# Fitting a helical minibinder to an archaeal DUF4258 protein

A single tryptophan stands out in the target site, sitting on a strand just after two valines, with further strands, loops and a short helical stretch nearby. The target is a DUF4258 domain-containing protein from Archaea, possibly just one domain of it, and the binder is a three-helix protein of 78 residues. All structures and binding outcomes here are computed predictions, not measurements.

Target sequence: MEFVNKFNRNIRLTNERWKHITDTHPELQNLLNELGGALKEPEIVKNSVNNEDVVLFYRFYEHIYKGKYMCVVVKLNDELIITAYITDRIKRGEVVWKKN

Starting binder: QLHLSKRLRRVIFLLFYPFLVRRRRSGNSSAAQDKKDFYAFVSDILSSRGRKASEADLEALYKRFKRFYEERERRRAQ

The two are predicted to dock like this:
Amino acid sequence: MEFVNKFNRNIRLTNERWKHITDTHPELQNLLNELGGALKEPEIVKNSVNNEDVVLFYRFYEHIYKGKYMCVVVKLNDELIITAYITDRIKRGEVVWKKN
Amino acid sequence: QLHLSKRLRRVIFLLFYPFLVRRRRSGNSSAAQDKKDFYAFVSDILSSRGRKASEADLEALYKRFKRFYEERERRRAQ
């Protein structure tokens, strides 16, 4: 399946990646819409400190555990979602884009 | 003068590159429109970070992007 991100680019979520995500983060099984929303309308997009081709899309959702971020991890070179998770922290890293 | 980290510049290029590849493969590419779209794309990113770029800064960055594009296309052909 595909999602359109904030930069109007199609990003793939493969069946293998979705299985990996739901196996490691079972709480995301019912949060696919929120995953898509973090790509389309993020609050902040950051470079990964660990991989120069990876960016992180963050969006806050008040209904997730009384307020947590969805983080969607994208490998730009492959236009691929490699993982996603819920977090209360925005990782350090250079800001690529942020909502004003 | 616009100063971008090498990491940020690379990410900007990687975000724009697939758009240009698809447009060129669809036959809807023109040099003028490609440049215009690149300027708009970079300006949006810089504006979100509280920065502005002069036209000279954008022209210099676009020349770097064109070299990046050519190098990636050359590696794909190998």
């Amino acid at each position: 399946m595909e999602f359109v991100n904030k930069f109007n680019r199609n990003i793939r979520l493969t069946n293998e990646r979705w299985k990996h995500i739901t196996d490691t983060h079972p709480e995301l099984q019912n949060l696919l819409n929120e995953l898509g929303g973090a790509l389309k309308e993020p609050e902040i997009v950051k470079n990964s400190v660990n991989n120069e081709d990876v960016v992180l899309f963050y969006r806050f959702y008040e209904h997730i555990y009384k307020g947590k971020y969805m983080c969607v991890v994208v490998k730009l070179n492959d236009e691929l979602i490699i993982t996603a998770y819920i977090t209360d922290r925005i990782k350090r890293g250079e800001v690529v884009w942020k909502k004003n | 003068q616009l100063h971008l980290s090498k990491r940020l510049r690379r990410v900007i290029f990687l975000l724009f590159y697939p758009f240009l590849v698809r447009r060129r493969r669809s036959g809807n590419s023109s040099a003028a429109q490609d440049k215009k779209d690149f300027y708009a794309f970079v300006s949006d990113i810089l504006s979100s970070r509280g920065r502005k770029a002069s036209e000279a800064d954008l022209e210099a960055l676009y020349k770097r992007f064109k070299r990046f594009y050519e190098e990636r296309e050359r590696r794909r052909a190998q």

Each round changes the template, meaning the best design so far. Target residues are labelled as such, and all others belong to the binder.

## The two contact helices

Round 1 changes Arg7 to Lys and Leu8 to Ile in helix 1, and Ser48 to Glu in helix 2. Together they reduce predicted binding. Arg7 lies against target Asn47 and Glu52 and hydrogen-bonds to the backbone of target Ser48, whereas lysine only grazes the asparagine. Ile8 loses contact with target Val96, and Glu48 gives up the serine's packing on target Trp97 and its bond to the backbone of target Lys98. Any of these losses could matter.

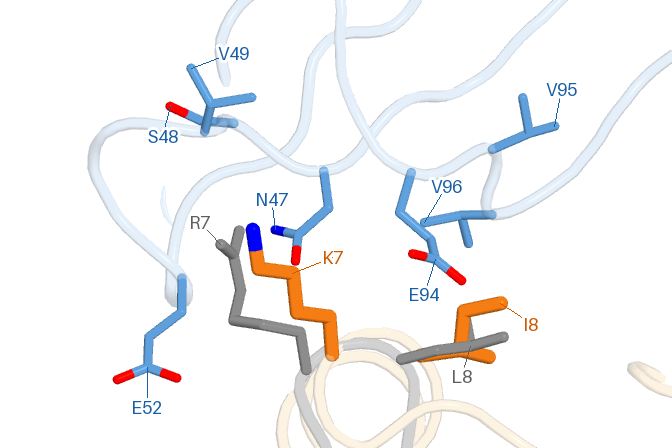
Arg7 to Lys and Leu8 to Ile near target Asn47, Glu52, Glu94 and Val96, with old side chains gray, new ones orange and target residues blue. Only one of the repeated predictions is pictured each time, with dashes for its possible hydrogen bonds; some don't hold up in repeat predictions, and the text doesn't count them.

Round 2 changes Arg10 to Gln, Phe16 to Tyr and Ser48 to Thr, and predicted affinity falls below the template's. In helix 1, Gln10 trades a salt bridge with target Asp53 for a neutral hydrogen bond to target Glu52, while position 16 stays marginal. Thr48 hardly reaches target Trp97 and loses the backbone bond, despite keeping a hydroxyl.

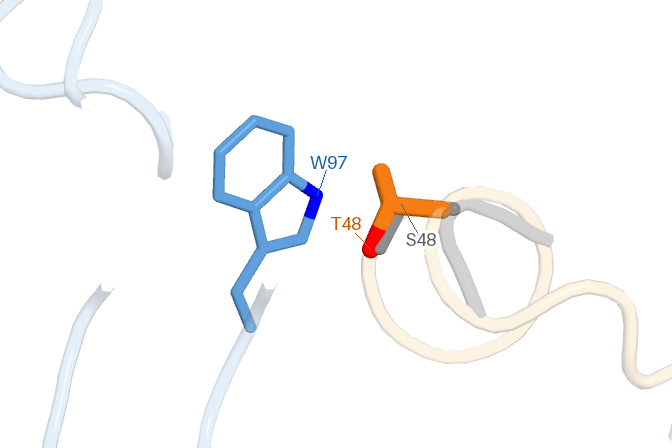
Ser48 to Thr beside target Trp97, with the old binder laid onto the new pose.

## Helix 3 and the target's valine strand

Round 3 changes Arg72 to Met in helix 3, which the calculations find neutral for complex formation. Methionine cannot keep the hydrogen bond to target Asn77, so that bond seems to contribute little. The template stands.

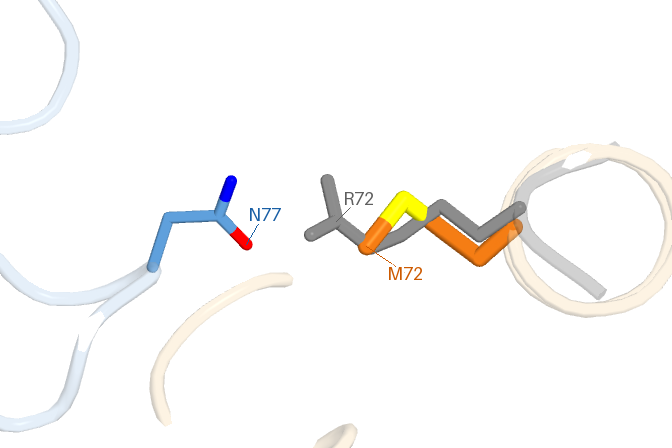
Arg72 to Met beside target Asn77.

Round 4 changes Arg49 to Asn in helix 2. This appears inconsequential for predicted binding and is not kept. Arginine bonds to the backbone of target Val95 and rests against target Val96, and asparagine swaps those roles. Backbone groups need only a hydrogen-bonding partner, which may be why the charge is dispensable.

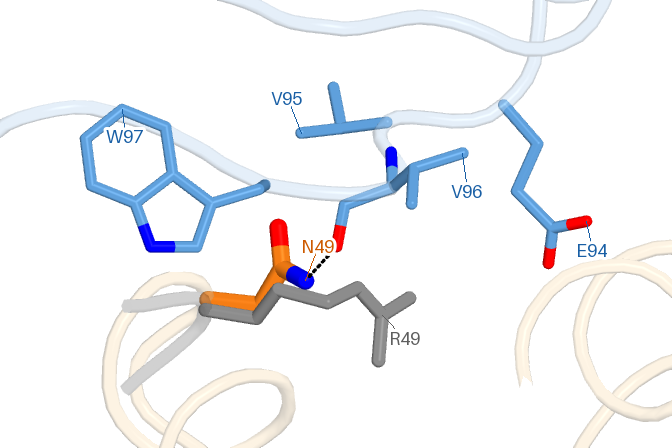
Arg49 to Asn along target Glu94 to Trp97.

Round 5 combines Leu14 to Met, Ile45 to Thr and Arg49 to Asn, a set predicted to lower affinity. Met14 shifts from target Leu76 to Asn77, and the smaller, polar Thr45 loses its hold on target Phe7. Asn49 bonds to the backbones of both target valines and is harmless alone, so suspicion falls on the lost hydrophobic packing.

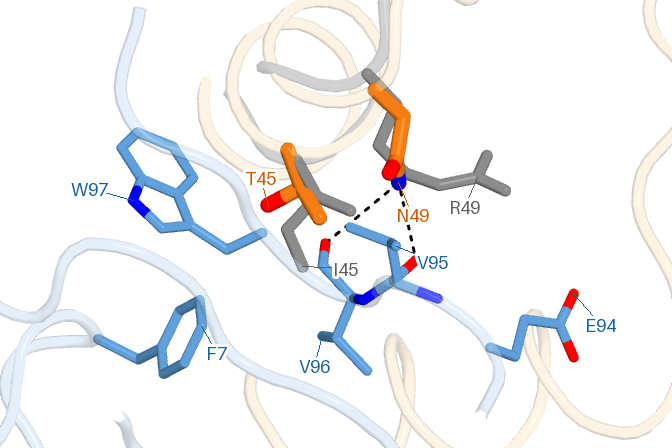
Arg49 to Asn and Ile45 to Thr near target Phe7 and Glu94 to Trp97.

Round 6 changes Pro18 to His and Phe19 to Glu in helix 1, along with Arg49 to Gln. The trio boosts predicted binding and becomes the template. His18 keeps proline's contact with target Glu79 and adds hydrogen bonds to target Arg9 and the backbone of target Leu76. Glu19 forms a salt bridge with target Arg9, which phenylalanine only leaned on, and Gln49 bonds to the backbones of target Val95 and Val96. Arg22 loses its salt bridge to target Glu79. The improved polar pairing plausibly outweighs that loss, but no single change can take the credit.

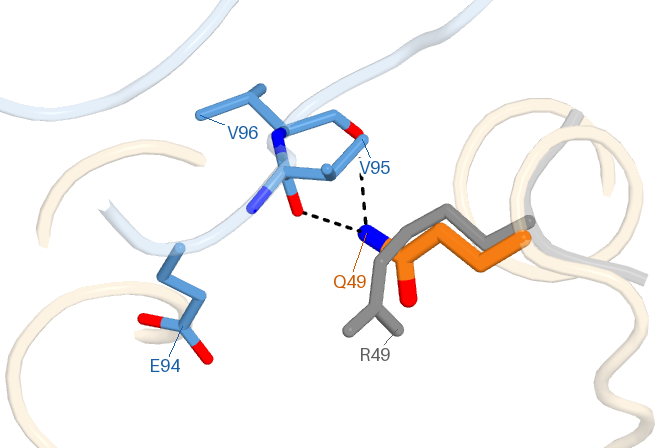
Arg49 to Gln beside target Glu94, Val95 and Val96.

Round 7 changes Ala56 to Gly in helix 3. Computed affinity holds level, and the template stays. Neither residue makes lasting contact with the target.

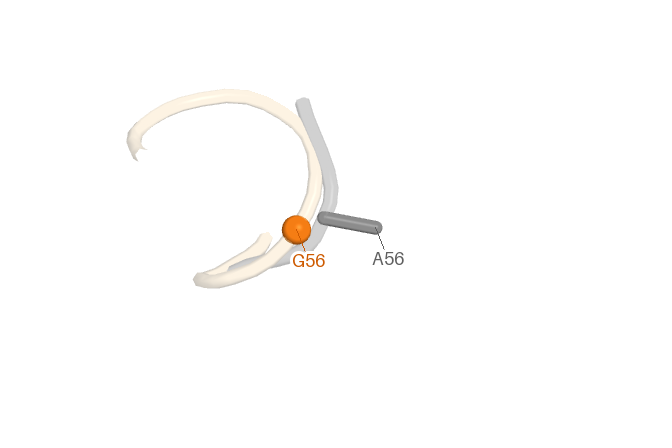
Ala56 to Gly, with no target residue close enough to draw.

## Helix 1 and its polar surroundings

Round 8 changes Arg7 to Leu, which the calculations indicate disfavors the complex. In this template the arginine hydrogen-bonds to the backbone of target Ser48, Asn51 and Glu52. Leucine still touches target Glu52, but its side chain has no donors to offer this loop.

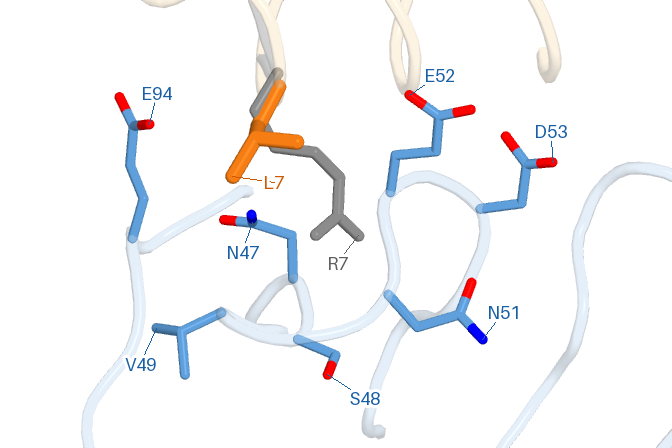
Arg7 to Leu near target Asn47, Ser48, Asn51 and Glu52.

Round 9 changes Lys6 to Arg, near the start of helix 1. It appears beneficial to predicted binding and joins the template. Lysine has no steady partner, whereas arginine forms a salt bridge with target Glu52, and Arg7 and Val11 gain contacts with target Asn47. The charge is unchanged, so arginine's reach and broad hydrogen-bonding tip probably make the difference.

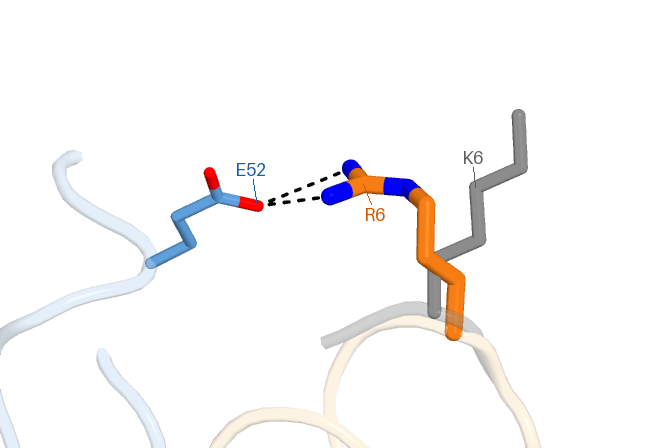
Lys6 to Arg beside target Glu52.

Round 10 changes Leu8 to Phe, and the prediction is weaker binding. Both side chains contact target Glu94 and Val96, but next door Arg7 loses its bond to target Asn47 and its packing on target Val49. The bulkier ring may nudge the helix out of position.

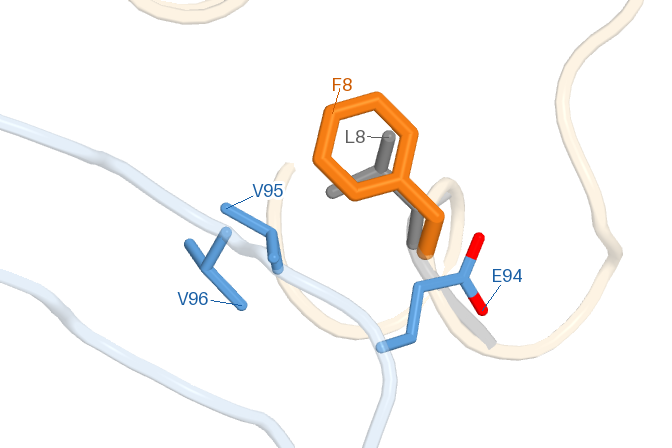
Leu8 to Phe against target Glu94, Val95 and Val96.

Round 11 changes Arg7 to Gln, Glu19 to Asp and Ile45 to Phe, which together cut predicted binding sharply. Gln7 leaves the loop for target Glu94, and Asp19 touches target Arg9 without a salt bridge. Phe45 keeps contact with target Phe7 and adds target Val96, yet the design as a whole loses two polar anchors.

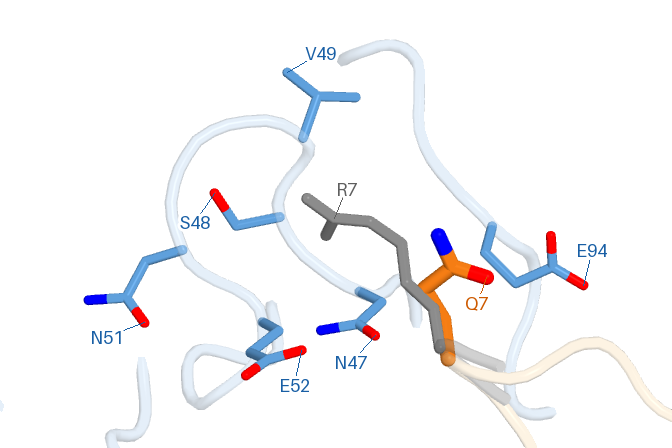
Arg7 to Gln near target Asn47, Ser48, Val49, Glu52 and Glu94.

Round 12 makes Glu19 to Asp alone, and predicted affinity diminishes. The salt bridge to target Arg9 again disappears, and Arg22 regaining target Glu79 does not compensate. Aspartate has the same charge but is one methylene shorter, apparently too short to pair well.

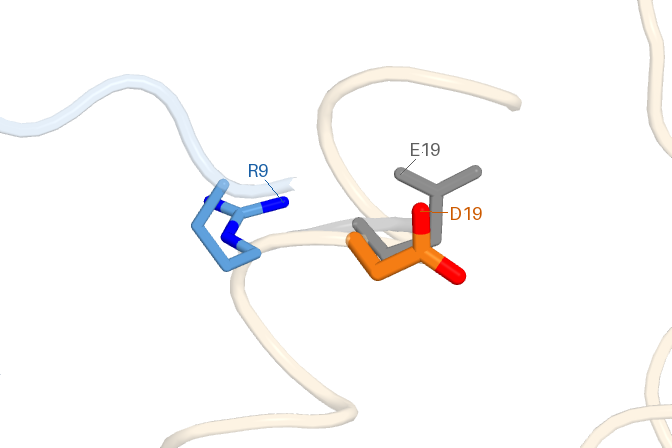
Glu19 to Asp beside target Arg9.

Round 13 changes Leu8 to Glu, and the calculations strongly disfavor the resulting complex. The hydrophobic contact with target Val96 goes, and a carboxylate now sits close to target Glu94. Repulsion on top of lost packing would explain a larger penalty than phenylalanine's.

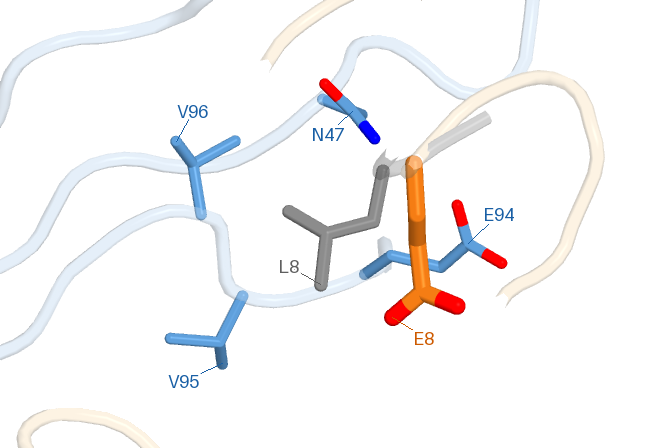
Leu8 to Glu near target Asn47, Glu94 and Val96.

Round 14 changes Arg7 to Asn, which appears detrimental to predicted binding. The short amide only brushes target Asn47, Glu52 and Glu94, and the bonds to the loop vanish. Being polar is evidently not enough here, and length probably matters too.

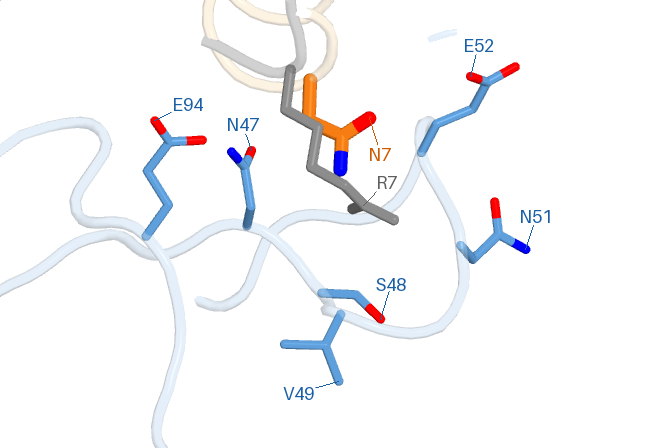
Arg7 to Asn near target Asn47, Ser48, Val49, Glu52 and Glu94.

## Around target Phe7, Leu76 and Trp97

Round 15 changes Leu14 to Ile, His18 to Asn and Ser48 to Glu, a set predicted to lower affinity greatly. Ile14 still contacts target Leu76, while Asn18 bonds to target Glu79 instead of the Leu76 backbone. Glu48 gains a salt bridge with target Lys6 but abandons target Trp97 and Lys98. Farther off, Ser5 and Arg7 lose hydrogen bonds, suggesting a shift of the whole binder that one new ion pair cannot offset.

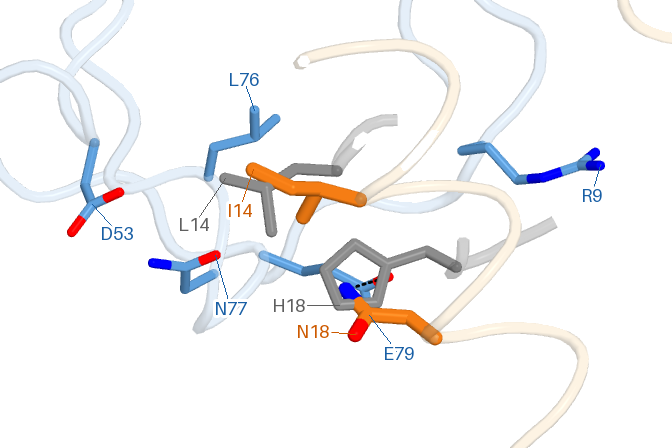
His18 to Asn and Leu14 to Ile near target Arg9, Asp53, Leu76, Asn77 and Glu79.

Round 16 changes Phe41 to Asn in helix 2, which severely reduces predicted binding. Contact with target Phe7 disappears, and the distant Arg7 loses part of its grip on the loop. A polar residue here may unsettle the hydrophobic packing that positions the helices.

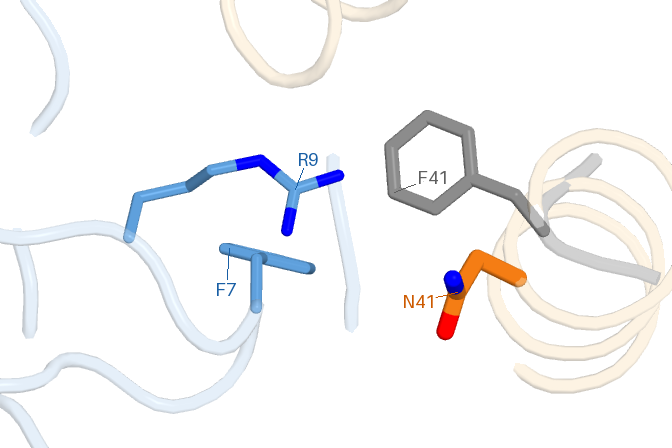
Phe41 to Asn near target Phe7 and Arg9.

Round 17 changes Phe41 to Leu. Predicted affinity improves, and this design becomes the template. Leucine makes only glancing contact with target Phe7, so direct packing does not explain the gain. However, Asp44 gains a salt bridge with target Lys6 and Ile45 reaches target Val96, although a few helix 1 contacts fade. A smaller residue that is still hydrophobic may let helix 2 seat better.

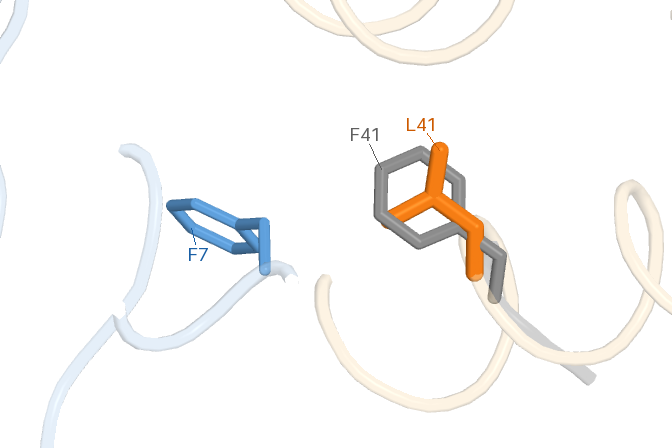
Phe41 to Leu beside target Phe7.

Round 18 changes His18 to Val, which is computed to be neutral, so histidine stays. Valine keeps the contacts with target Asn77 and Glu79 but not the bond to the backbone of target Leu76. That bond may be minor, or offset by renewed packing from Leu8 and Leu15.

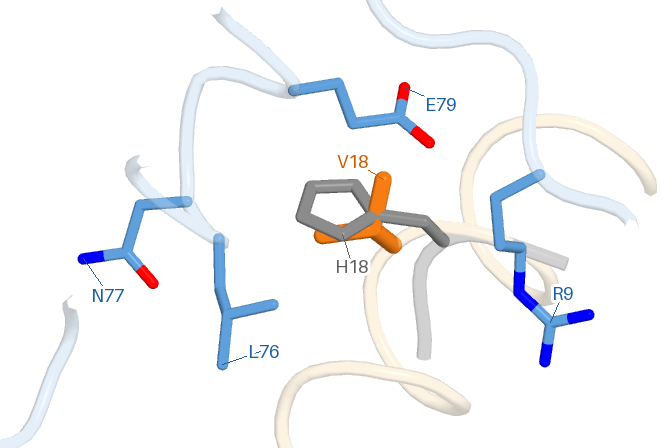
His18 to Val near target Arg9, Leu76, Asn77 and Glu79.

Round 19 changes Leu41 to Met, Asp44 to Glu and Ser48 to Gln, and predicted binding suffers badly. In the template, Asp44 pairs with target Lys6 and bonds to target Trp97, while Ser48 nestles against target Trp97 and Lys98. The variant has no reliably modelled position on the target, so its contacts cannot be read. Longer side chains may crowd this face, but the cause is uncertain.

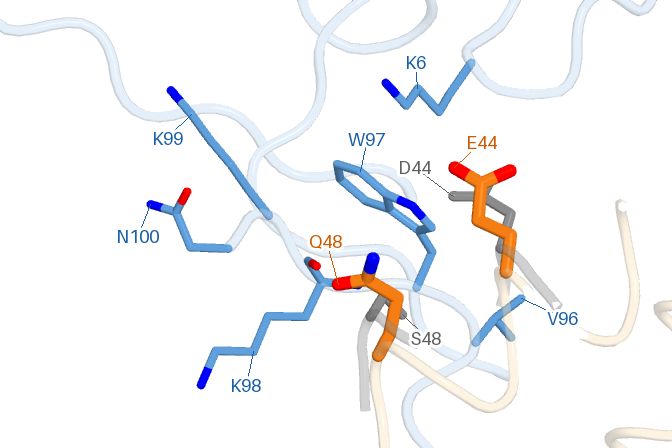
Ser48 to Gln and Asp44 to Glu near target Lys6, Trp97 and Lys98.

## What the target wants

The best design comes from round 17 and carries Arg6, His18, Glu19, Leu41 and Gln49. It is predicted to bind far better than the starting binder, with a confidently modelled interface.

Final binder: QLHLSRRLRRVIFLLFYHELVRRRRSGNSSAAQDKKDFYALVSDILSSQGRKASEADLEALYKRFKRFYEERERRRAQ

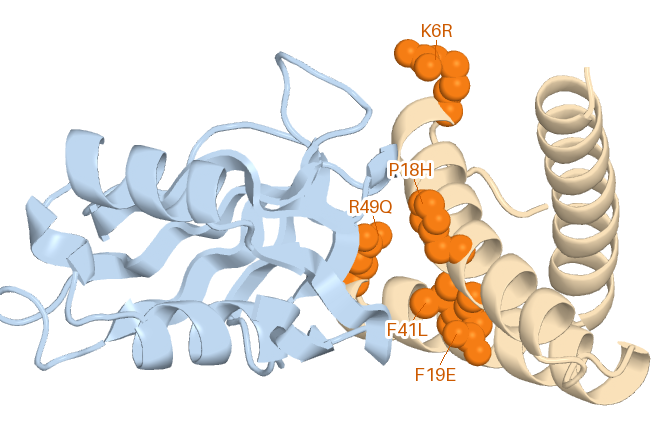
The final complex, with the target pale blue, the binder pale orange and side chains that differ from the start as orange spheres.

The predictions favor a hydrophobic center with polar side chains of well-matched length around it. Leu8, Val11, Leu14, Leu15 and Ile45 cover target Phe7, Val55, Leu76 and Val96. Leucine is the best residue tried at both 8 and 41, ahead of an aromatic ring and far ahead of the polar alternative.

The target loop from Ser48 to Asp53 favors arginines: at 7 for backbone hydrogen bonds, and at 6 and 10 for salt bridges, though 10 is never varied alone. Target Arg9 favors glutamate over aspartate at 19. Beside target Trp97, Asp44 and Ser48 are the safer choices, since every design replacing that serine does worse, albeit always with other changes present. Position 49 accepts an amide against the strand backbone, and positions 18, 56 and 72 tolerate some variation.

The predictions argue against shortening the side chains at 7 and 19, placing an acid at 8 beside target Glu94, or putting a small polar residue at 41.